# Reshaping a minibinder against a Pasteurellaceae HTH domain-containing protein

The target is an HTH domain-containing protein from Pasteurellaceae.

Target sequence: MDNLKPNAEIYHNPSREYISRLLTELQQHMSTSQIAKRLGVNRSTIYNYLREETDQRFTPCPYAVQFTLEVLLKSLKD

Starting minibinder: MKKKSKFSKKEKEELIKGWLEAWDDEFEYVMEQQPEDNEEEEKPKQKKKKPKPKPKPKPKPKPTGITITIKQLDKMFKGTYKTIQEILKM

Every structure and binding change described here was computed, and none was observed in an experiment.

## Variant 1

Tryptophan 19 to lysine altered a residue in the binder's first helix that had rested against the target's Phe67 and hydrogen-bonded to Thr68. Grafting it onto the starting design greatly loosened the predicted grip, and the start remained the running best. No reliable complex emerged. A flexible, charged chain was probably a poor substitute for an aromatic ring beside Phe67.

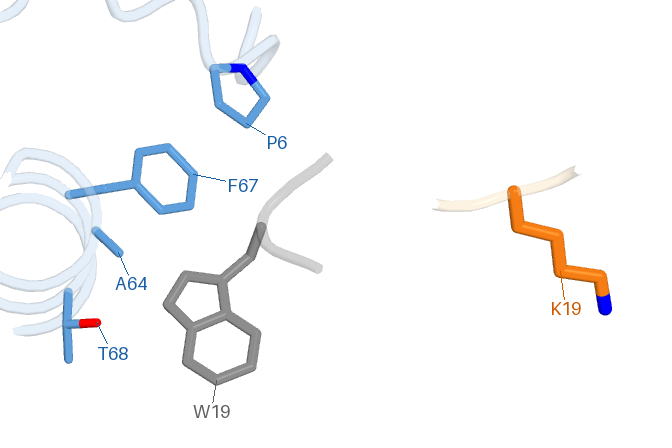
Tryptophan 19 to lysine, laid onto the earlier pose near Ala64, Phe67 and Thr68, with the old side chain gray, the new one orange and target residues blue. Only one of the repeated predictions is pictured each time, with dashes for its possible hydrogen bonds; only those that persist from model to model count as bonds in the text.

## Variant 2

Isoleucine 84 to leucine changed a side chain in the binder's second helix that had touched the target's Thr68. Following this substitution, the complex showed essentially unchanged predicted binding, and the running best stood. Leu84 lay against Val71 instead, the binder's Leu15 let go of Val71, and its Trp19 gained contact with Ala64. Similarly sized hydrophobic residues apparently redistributed the packing without improving it.

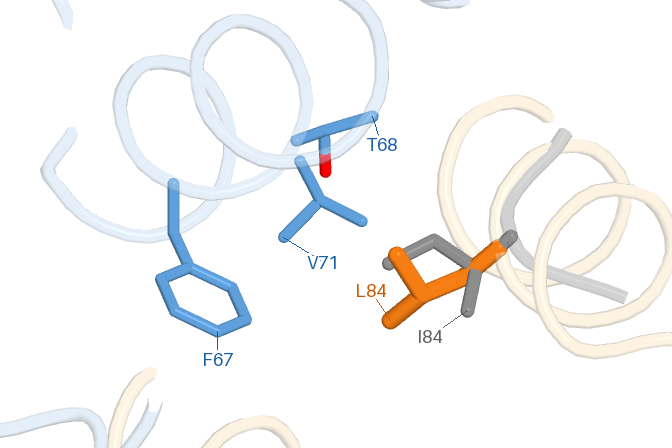
Isoleucine 84 to leucine beside the target's Phe67, Thr68 and Val71.

## Variant 3

Three substitutions fell in the second helix: glycine 79 to tryptophan, threonine 80 to glutamine and isoleucine 84 to histidine. Gly79 had grazed the target's Lys37 through Gly40. Thr80 had made a backbone hydrogen bond with Arg38 and touched Leu39 and Thr68, the latter shared with Ile84.

The set was predicted to be highly detrimental to binding and was dropped. It gave no trustworthy pose. Added bulk may have crowded this helix face, but no single substitution could be blamed.

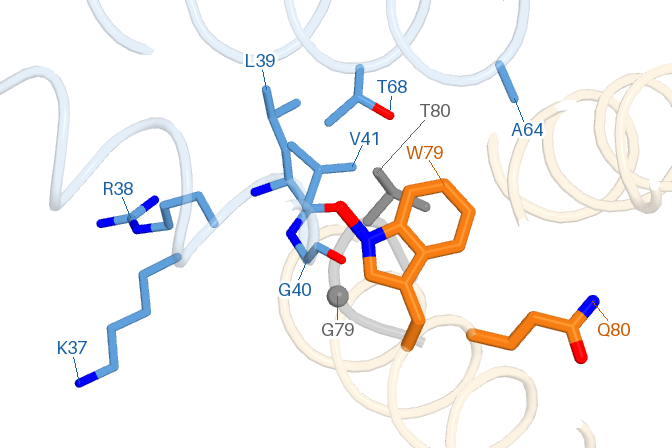
Glycine 79 to tryptophan and threonine 80 to glutamine near the target's Lys37 through Val41, Ala64 and Thr68.

## Variant 4

This variant combined leucine 15 to methionine, glycine 65 to aspartate and lysine 75 to leucine. Leu15, in the first helix, had nestled against the target's Leu4, Phe67 and Val71. Gly65, in a loop, had no lasting contact, and Lys75, in the second helix, had leaned on Gly40.

Placed in the running best, the substitutions left computed binding about where it was and were not kept. Met15 retained only Leu4, Asp65 made no steady contact, and Leu75 merely brushed Leu39 and Gly40. The lost contacts may have mattered little, although effects could also have cancelled.

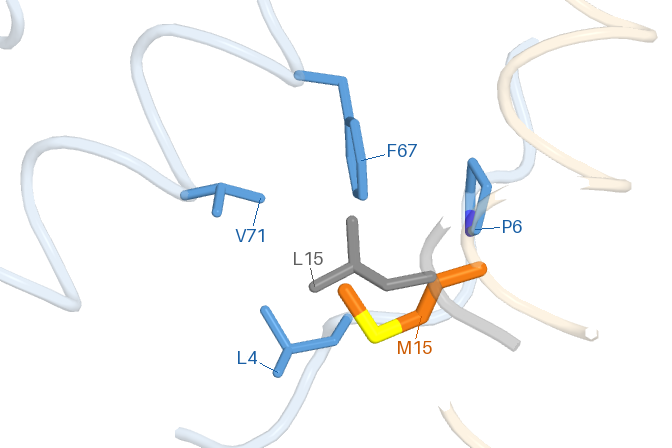
Leucine 15 to methionine among the target's Leu4, Pro6, Phe67 and Val71.

## Variant 5

Alanine 22 to valine came with isoleucine 68 to valine and lysine 75 to arginine. The binder's Ala22, in the first helix, had touched the target's Tyr63, and Lys75 had touched Gly40. Its loop residue Ile68 had no regular partner.

The modelled binder was neither appreciably tighter nor looser, so the running best stayed. Val22 reached Pro6 and Ala64 as well as Tyr63, Val68 remained uninvolved, and Arg75 hydrogen-bonded to Asn42 and the Gly40 backbone. The extra contacts brought no clear gain, perhaps because exposed hydrogen bonds largely replace bonds to water.

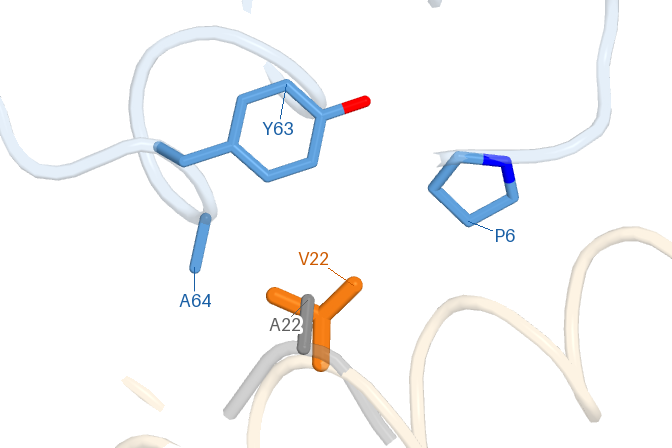
Alanine 22 to valine beside the target's Pro6, Tyr63 and Ala64.

## Variant 6

The substitutions were phenylalanine 7 to valine, threonine 80 to serine and threonine 83 to aspartate. The binder's loop residue Phe7 had touched the target's Leu4, while Thr80 had met Arg38, Leu39 and Thr68. Thr83, also in the second helix, had hydrogen-bonded to the Arg38 backbone and rested against Arg38, Thr68 and Leu72.

Grafting these onto the running best loosened its predicted grip, and they were discarded. The complex could not be placed with confidence. All three removed nonpolar surface, and a charge near Leu72 may have added to the cost.

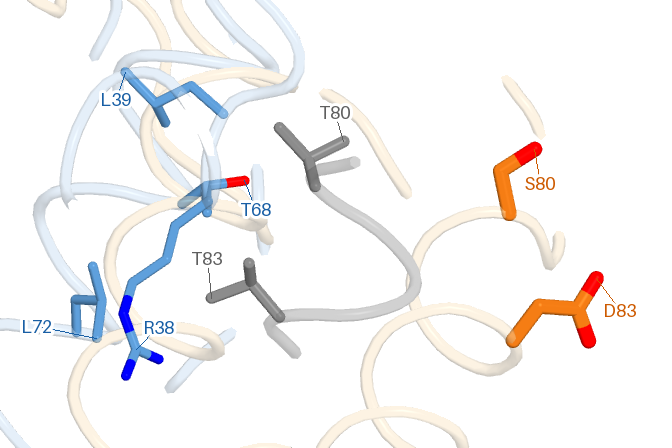
Threonine 83 to aspartate and threonine 80 to serine, laid onto the earlier pose near the target's Arg38, Leu39, Thr68 and Leu72.

## Variant 7

Lysine 4 to tyrosine changed a residue in the binder's N-terminal loop that had no steady contact with the target. Following it, the complex showed improved predicted binding, and this variant became the running best.

Tyr4 settled against the target's Val71, Lys74 and Ser75. Its broad ring plausibly covered Val71 and the nonpolar stem of Lys74, whose charge would not have welcomed another lysine. The gain came even though the binder's Lys6 lost its salt bridge to Asp78 and Leu15 lost Val71.

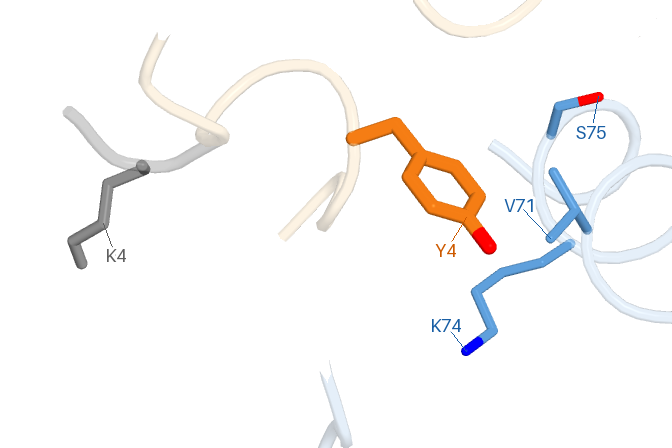
Lysine 4 to tyrosine beside the target's Val71, Lys74 and Ser75, with the old binder laid onto the new pose.

## Variant 8

Glutamate 11 to alanine, glycine 18 to glutamate and glutamate 26 to glutamine all lay in the first helix. Glu11 and Gly18 had only skimmed the target's Leu4 and Pro6, respectively, while Glu26 had rested on Pro62.

Relative to the running best, they were expected to be very detrimental to binding and were left behind. No dependable pose resulted. The sparse original contacts did not explain this, though position 18 may have lacked room for a charged side chain.

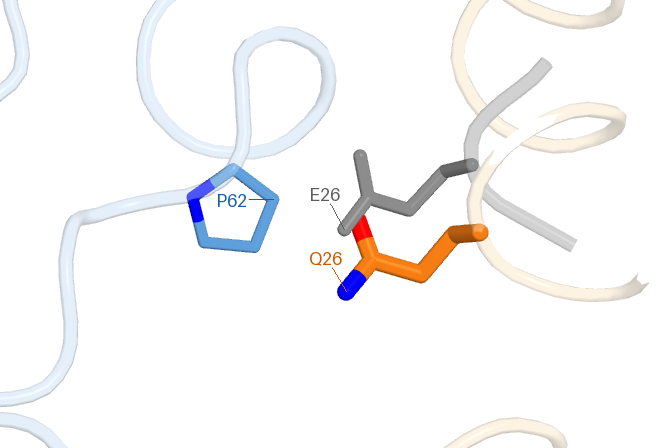
Glutamate 26 to glutamine beside the target's Pro62.

## Variant 9

Threonine 80 to glutamine was tried alone, at a position that had packed against the target's Leu39 and Thr68. Placed in the running best, it shifted predicted binding very unfavorably and was not adopted. The binding mode became uncertain. With its neighbors as they then stood, the site apparently accommodated compact threonine better than a longer polar chain.

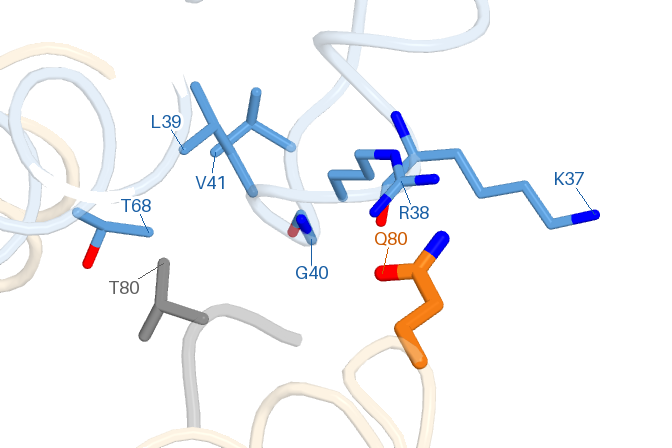
Threonine 80 to glutamine, laid onto the earlier pose near the target's Lys37 through Val41 and Thr68.

## Variant 10

This variant joined tryptophan 23 to isoleucine, proline 61 to threonine and isoleucine 84 to serine. Trp23, in the first helix, had covered the target's Ala64 and Val65, and Ile84 now lay against Phe67. The loop residue Pro61 had no stable contact.

The binder was predicted to be much looser, and the running best held. No convincing complex formed in the model. Shrinking a hydrophobic side chain on each helix probably removed important packing, although their separate costs were unknown.

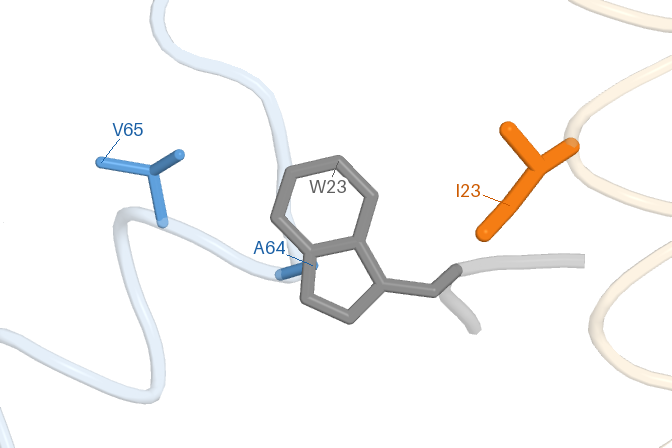
Tryptophan 23 to isoleucine, laid onto the earlier pose beside the target's Ala64 and Val65.

## Variant 11

Threonine 80 to serine, isoleucine 84 to valine and glutamate 86 to aspartate each shortened a second-helix side chain. Thr80 had touched the target's Leu39 and Thr68, Ile84 had touched Phe67, and Glu86 had just reached Arg38.

Grafting the trio onto the running best sharply loosened its modelled grip, so it was set aside. The pose was unresolved. Each change looked conservative, but together they may have left gaps along the helix face.

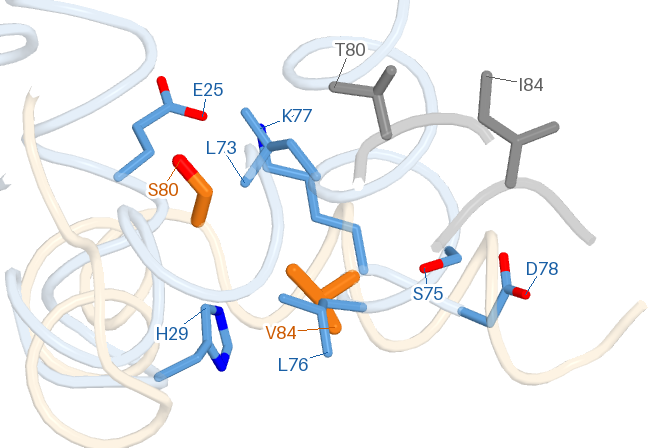
Threonine 80 to serine and isoleucine 84 to valine, laid onto the earlier pose, with target residues including Glu25, His29, Leu73 and Leu76.

## Variant 12

Leucine 15 to lysine replaced a binder residue that had pressed against the target's Phe67. Following it, the complex showed severely impaired predicted binding, and leucine was retained. There was no credible pose to inspect. Because methionine had been tolerated here in variant 4, the likely difficulty was a charge in hydrophobic surroundings.

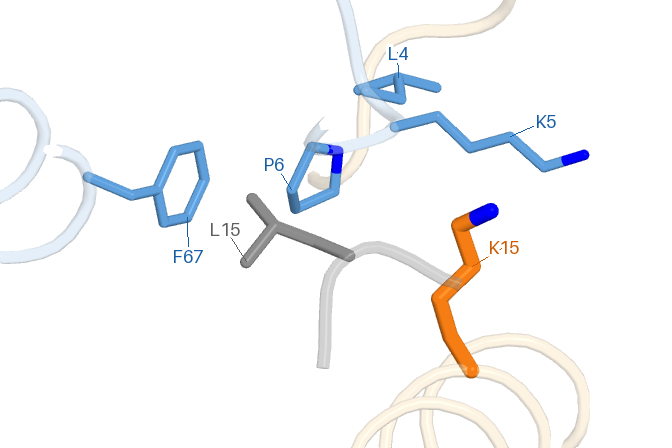
Leucine 15 to lysine, laid onto the earlier pose near the target's Leu4, Lys5, Pro6 and Phe67.

## Variant 13

Methionine 76 to arginine changed a second-helix residue that had contacted the target's Val41 and Pro62. It was predicted to be detrimental to binding and was not carried forward.

Arg76 kept Val41 but lost Pro62. Elsewhere, the binder's Tyr4 slipped off Val71 and Lys74, while Leu15 and Ile84 picked up Val71. The charged group probably suited this nonpolar patch less well, and the disturbance seemed to spread across the interface.

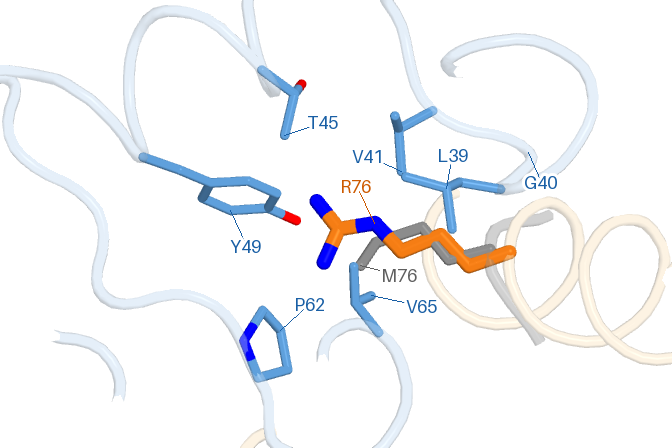
Methionine 76 to arginine near the target's Val41, Tyr49, Pro62 and Val65.

## Variant 14

Lysine 3 to proline accompanied tryptophan 19 to phenylalanine and glycine 79 to glutamine. Lys3, in the N-terminal loop, had no consistent partner. Trp19 had lain on the target's Phe67 and hydrogen-bonded to Thr68 and the Ala64 backbone, and Gly79 had grazed Arg38 through Gly40.

Placed in the running best, these shifted predicted binding very favorably, and all three were carried forward. Pro3 met Asp78, Phe19 kept Phe67 without the hydrogen bonds, and Gln79 rested on Gly40. The binder's Lys2 and Tyr4 gained backbone hydrogen bonds to Lys74 and Asp78, respectively, while Thr83 left Thr68.

Proline may have steadied the loop, and a ring alone apparently sufficed at position 19. The credit, however, belonged to the combination.

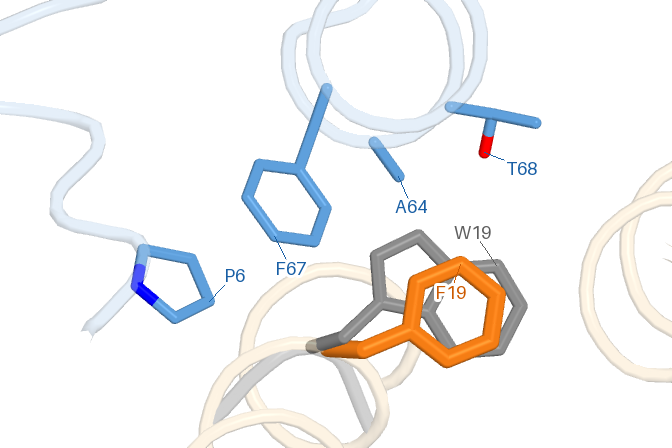
Tryptophan 19 to phenylalanine near the target's Pro6, Ala64, Phe67 and Thr68.

## Variant 15

Methionine 1 to serine altered the binder's first residue, which had touched the target's Asp2, Asn3 and Lys74. It made the binder tighter in the prediction, giving a new running best.

Ser1 only brushed Lys74, while the binder's Thr83 gained contact with Leu72. The contacts did not readily explain the improvement, though a small polar residue may have suited the exposed chain end.

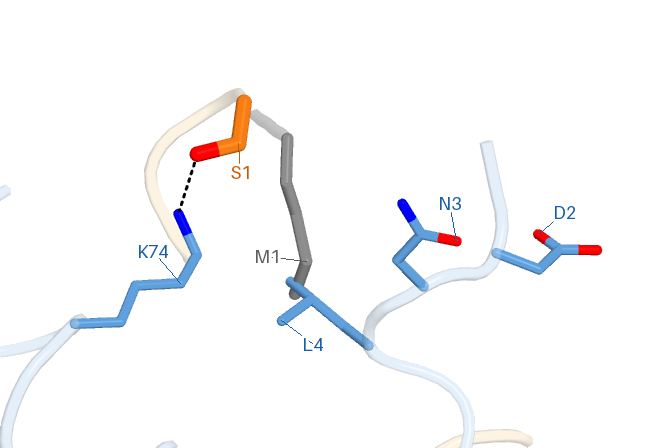
Methionine 1 to serine near the target's Asp2, Asn3, Leu4 and Lys74.

## Variant 16

Lysine 2 to asparagine changed a loop residue whose backbone had hydrogen-bonded to the target's Lys74. Grafting it onto the running best loosened the predicted grip, so lysine stayed.

Asn2 touched Ser75 instead. The binder's Pro3 moved from Asp78 to Lys74, and Tyr4 lost its backbone bond to Asp78. Asparagine's different conformational preferences may have displaced the loop, showing how a side chain can matter even when the contact runs through the backbone.

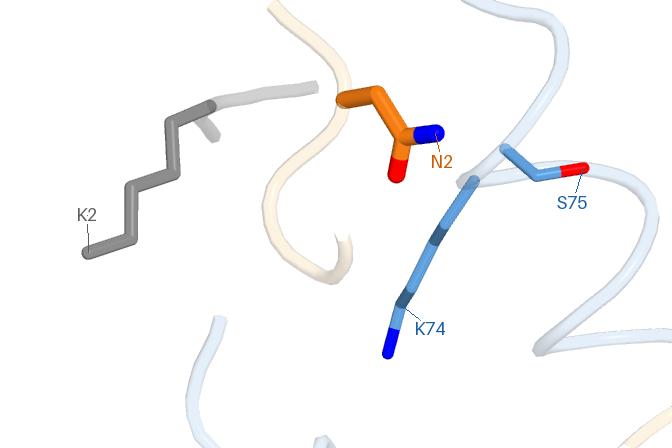
Lysine 2 to asparagine beside the target's Lys74 and Ser75, with the old binder laid onto the new pose.

## Variant 17

Threonine 80 to glutamine returned, now in a binder carrying Ser1, Pro3, Phe19 and Gln79 as well as Tyr4. Thr80 had still been touching the target's Leu39 and Thr68. Following the substitution, the complex showed roughly unchanged predicted binding, and threonine was kept.

Gln80 preserved both contacts and hydrogen-bonded to Thr68 and the Leu39 backbone. The binder's Gln79 gained Arg38 and Leu39, but Lys75 lost Gly40, Thr83 lost Leu72 and Ile84 lost Phe67. Gains and losses seemed to balance. The contrast with variant 9 suggested that context mattered: the smaller Phe19 might have made room, or the anchored loop might have helped hold the pose.

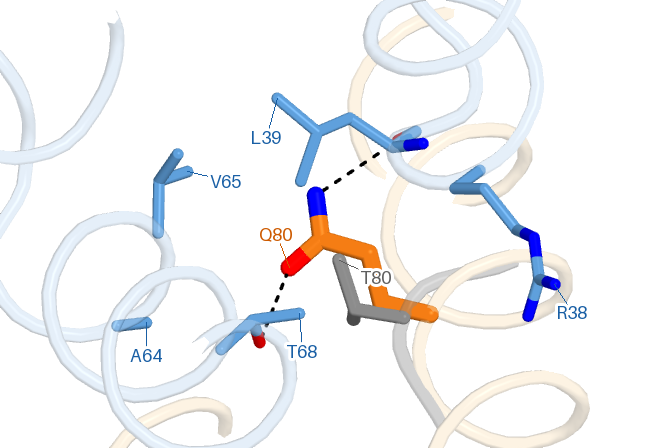
Threonine 80 to glutamine among the target's Arg38, Leu39, Ala64, Val65 and Thr68.

## The best design and what the target wants

The best design was variant 15, carrying Ser1, Pro3, Tyr4, Phe19 and Gln79. It had a confidently modelled interface and was predicted to bind far better than the start.

Final sequence: SKPYSKFSKKEKEELIKGFLEAWDDEFEYVMEQQPEDNEEEEKPKQKKKKPKPKPKPKPKPKPTGITITIKQLDKMFKQTYKTIQEILKM

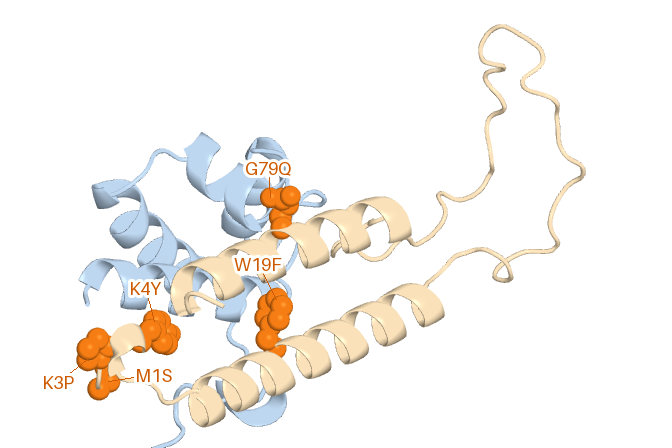
The final complex, with the target pale blue, the binder pale orange and side chains that differ from the start as orange spheres.

The predictions favored hydrophobic cover for the target helix running from Tyr63 to Ser75. The binder's Leu15, Phe19 and Ile84 gathered around Phe67, Trp23 covered Ala64 and Val65, and Ile87 met Val71, Leu72 and Ser75, though position 87 was never varied. Uncharged Met76 was preferred against Val41.

Near the target's Arg38 through Gly40, the favored design used polar binder residues: Gln79, compact Thr80 and Thr83, and Glu86 in a salt bridge with Arg38. At the target's C-terminal end, the predictions favored an aromatic Tyr4 in a loop held by backbone hydrogen bonds, with Ser1, Lys2 and Pro3 before it.

They disfavored positive charge at binder positions 15, 19 and 76, asparagine at position 2, and trimming several packing side chains at once. Glutamine at position 80 was tolerated only in the later background, and extra hydrogen bonds alone did not assure better predicted binding.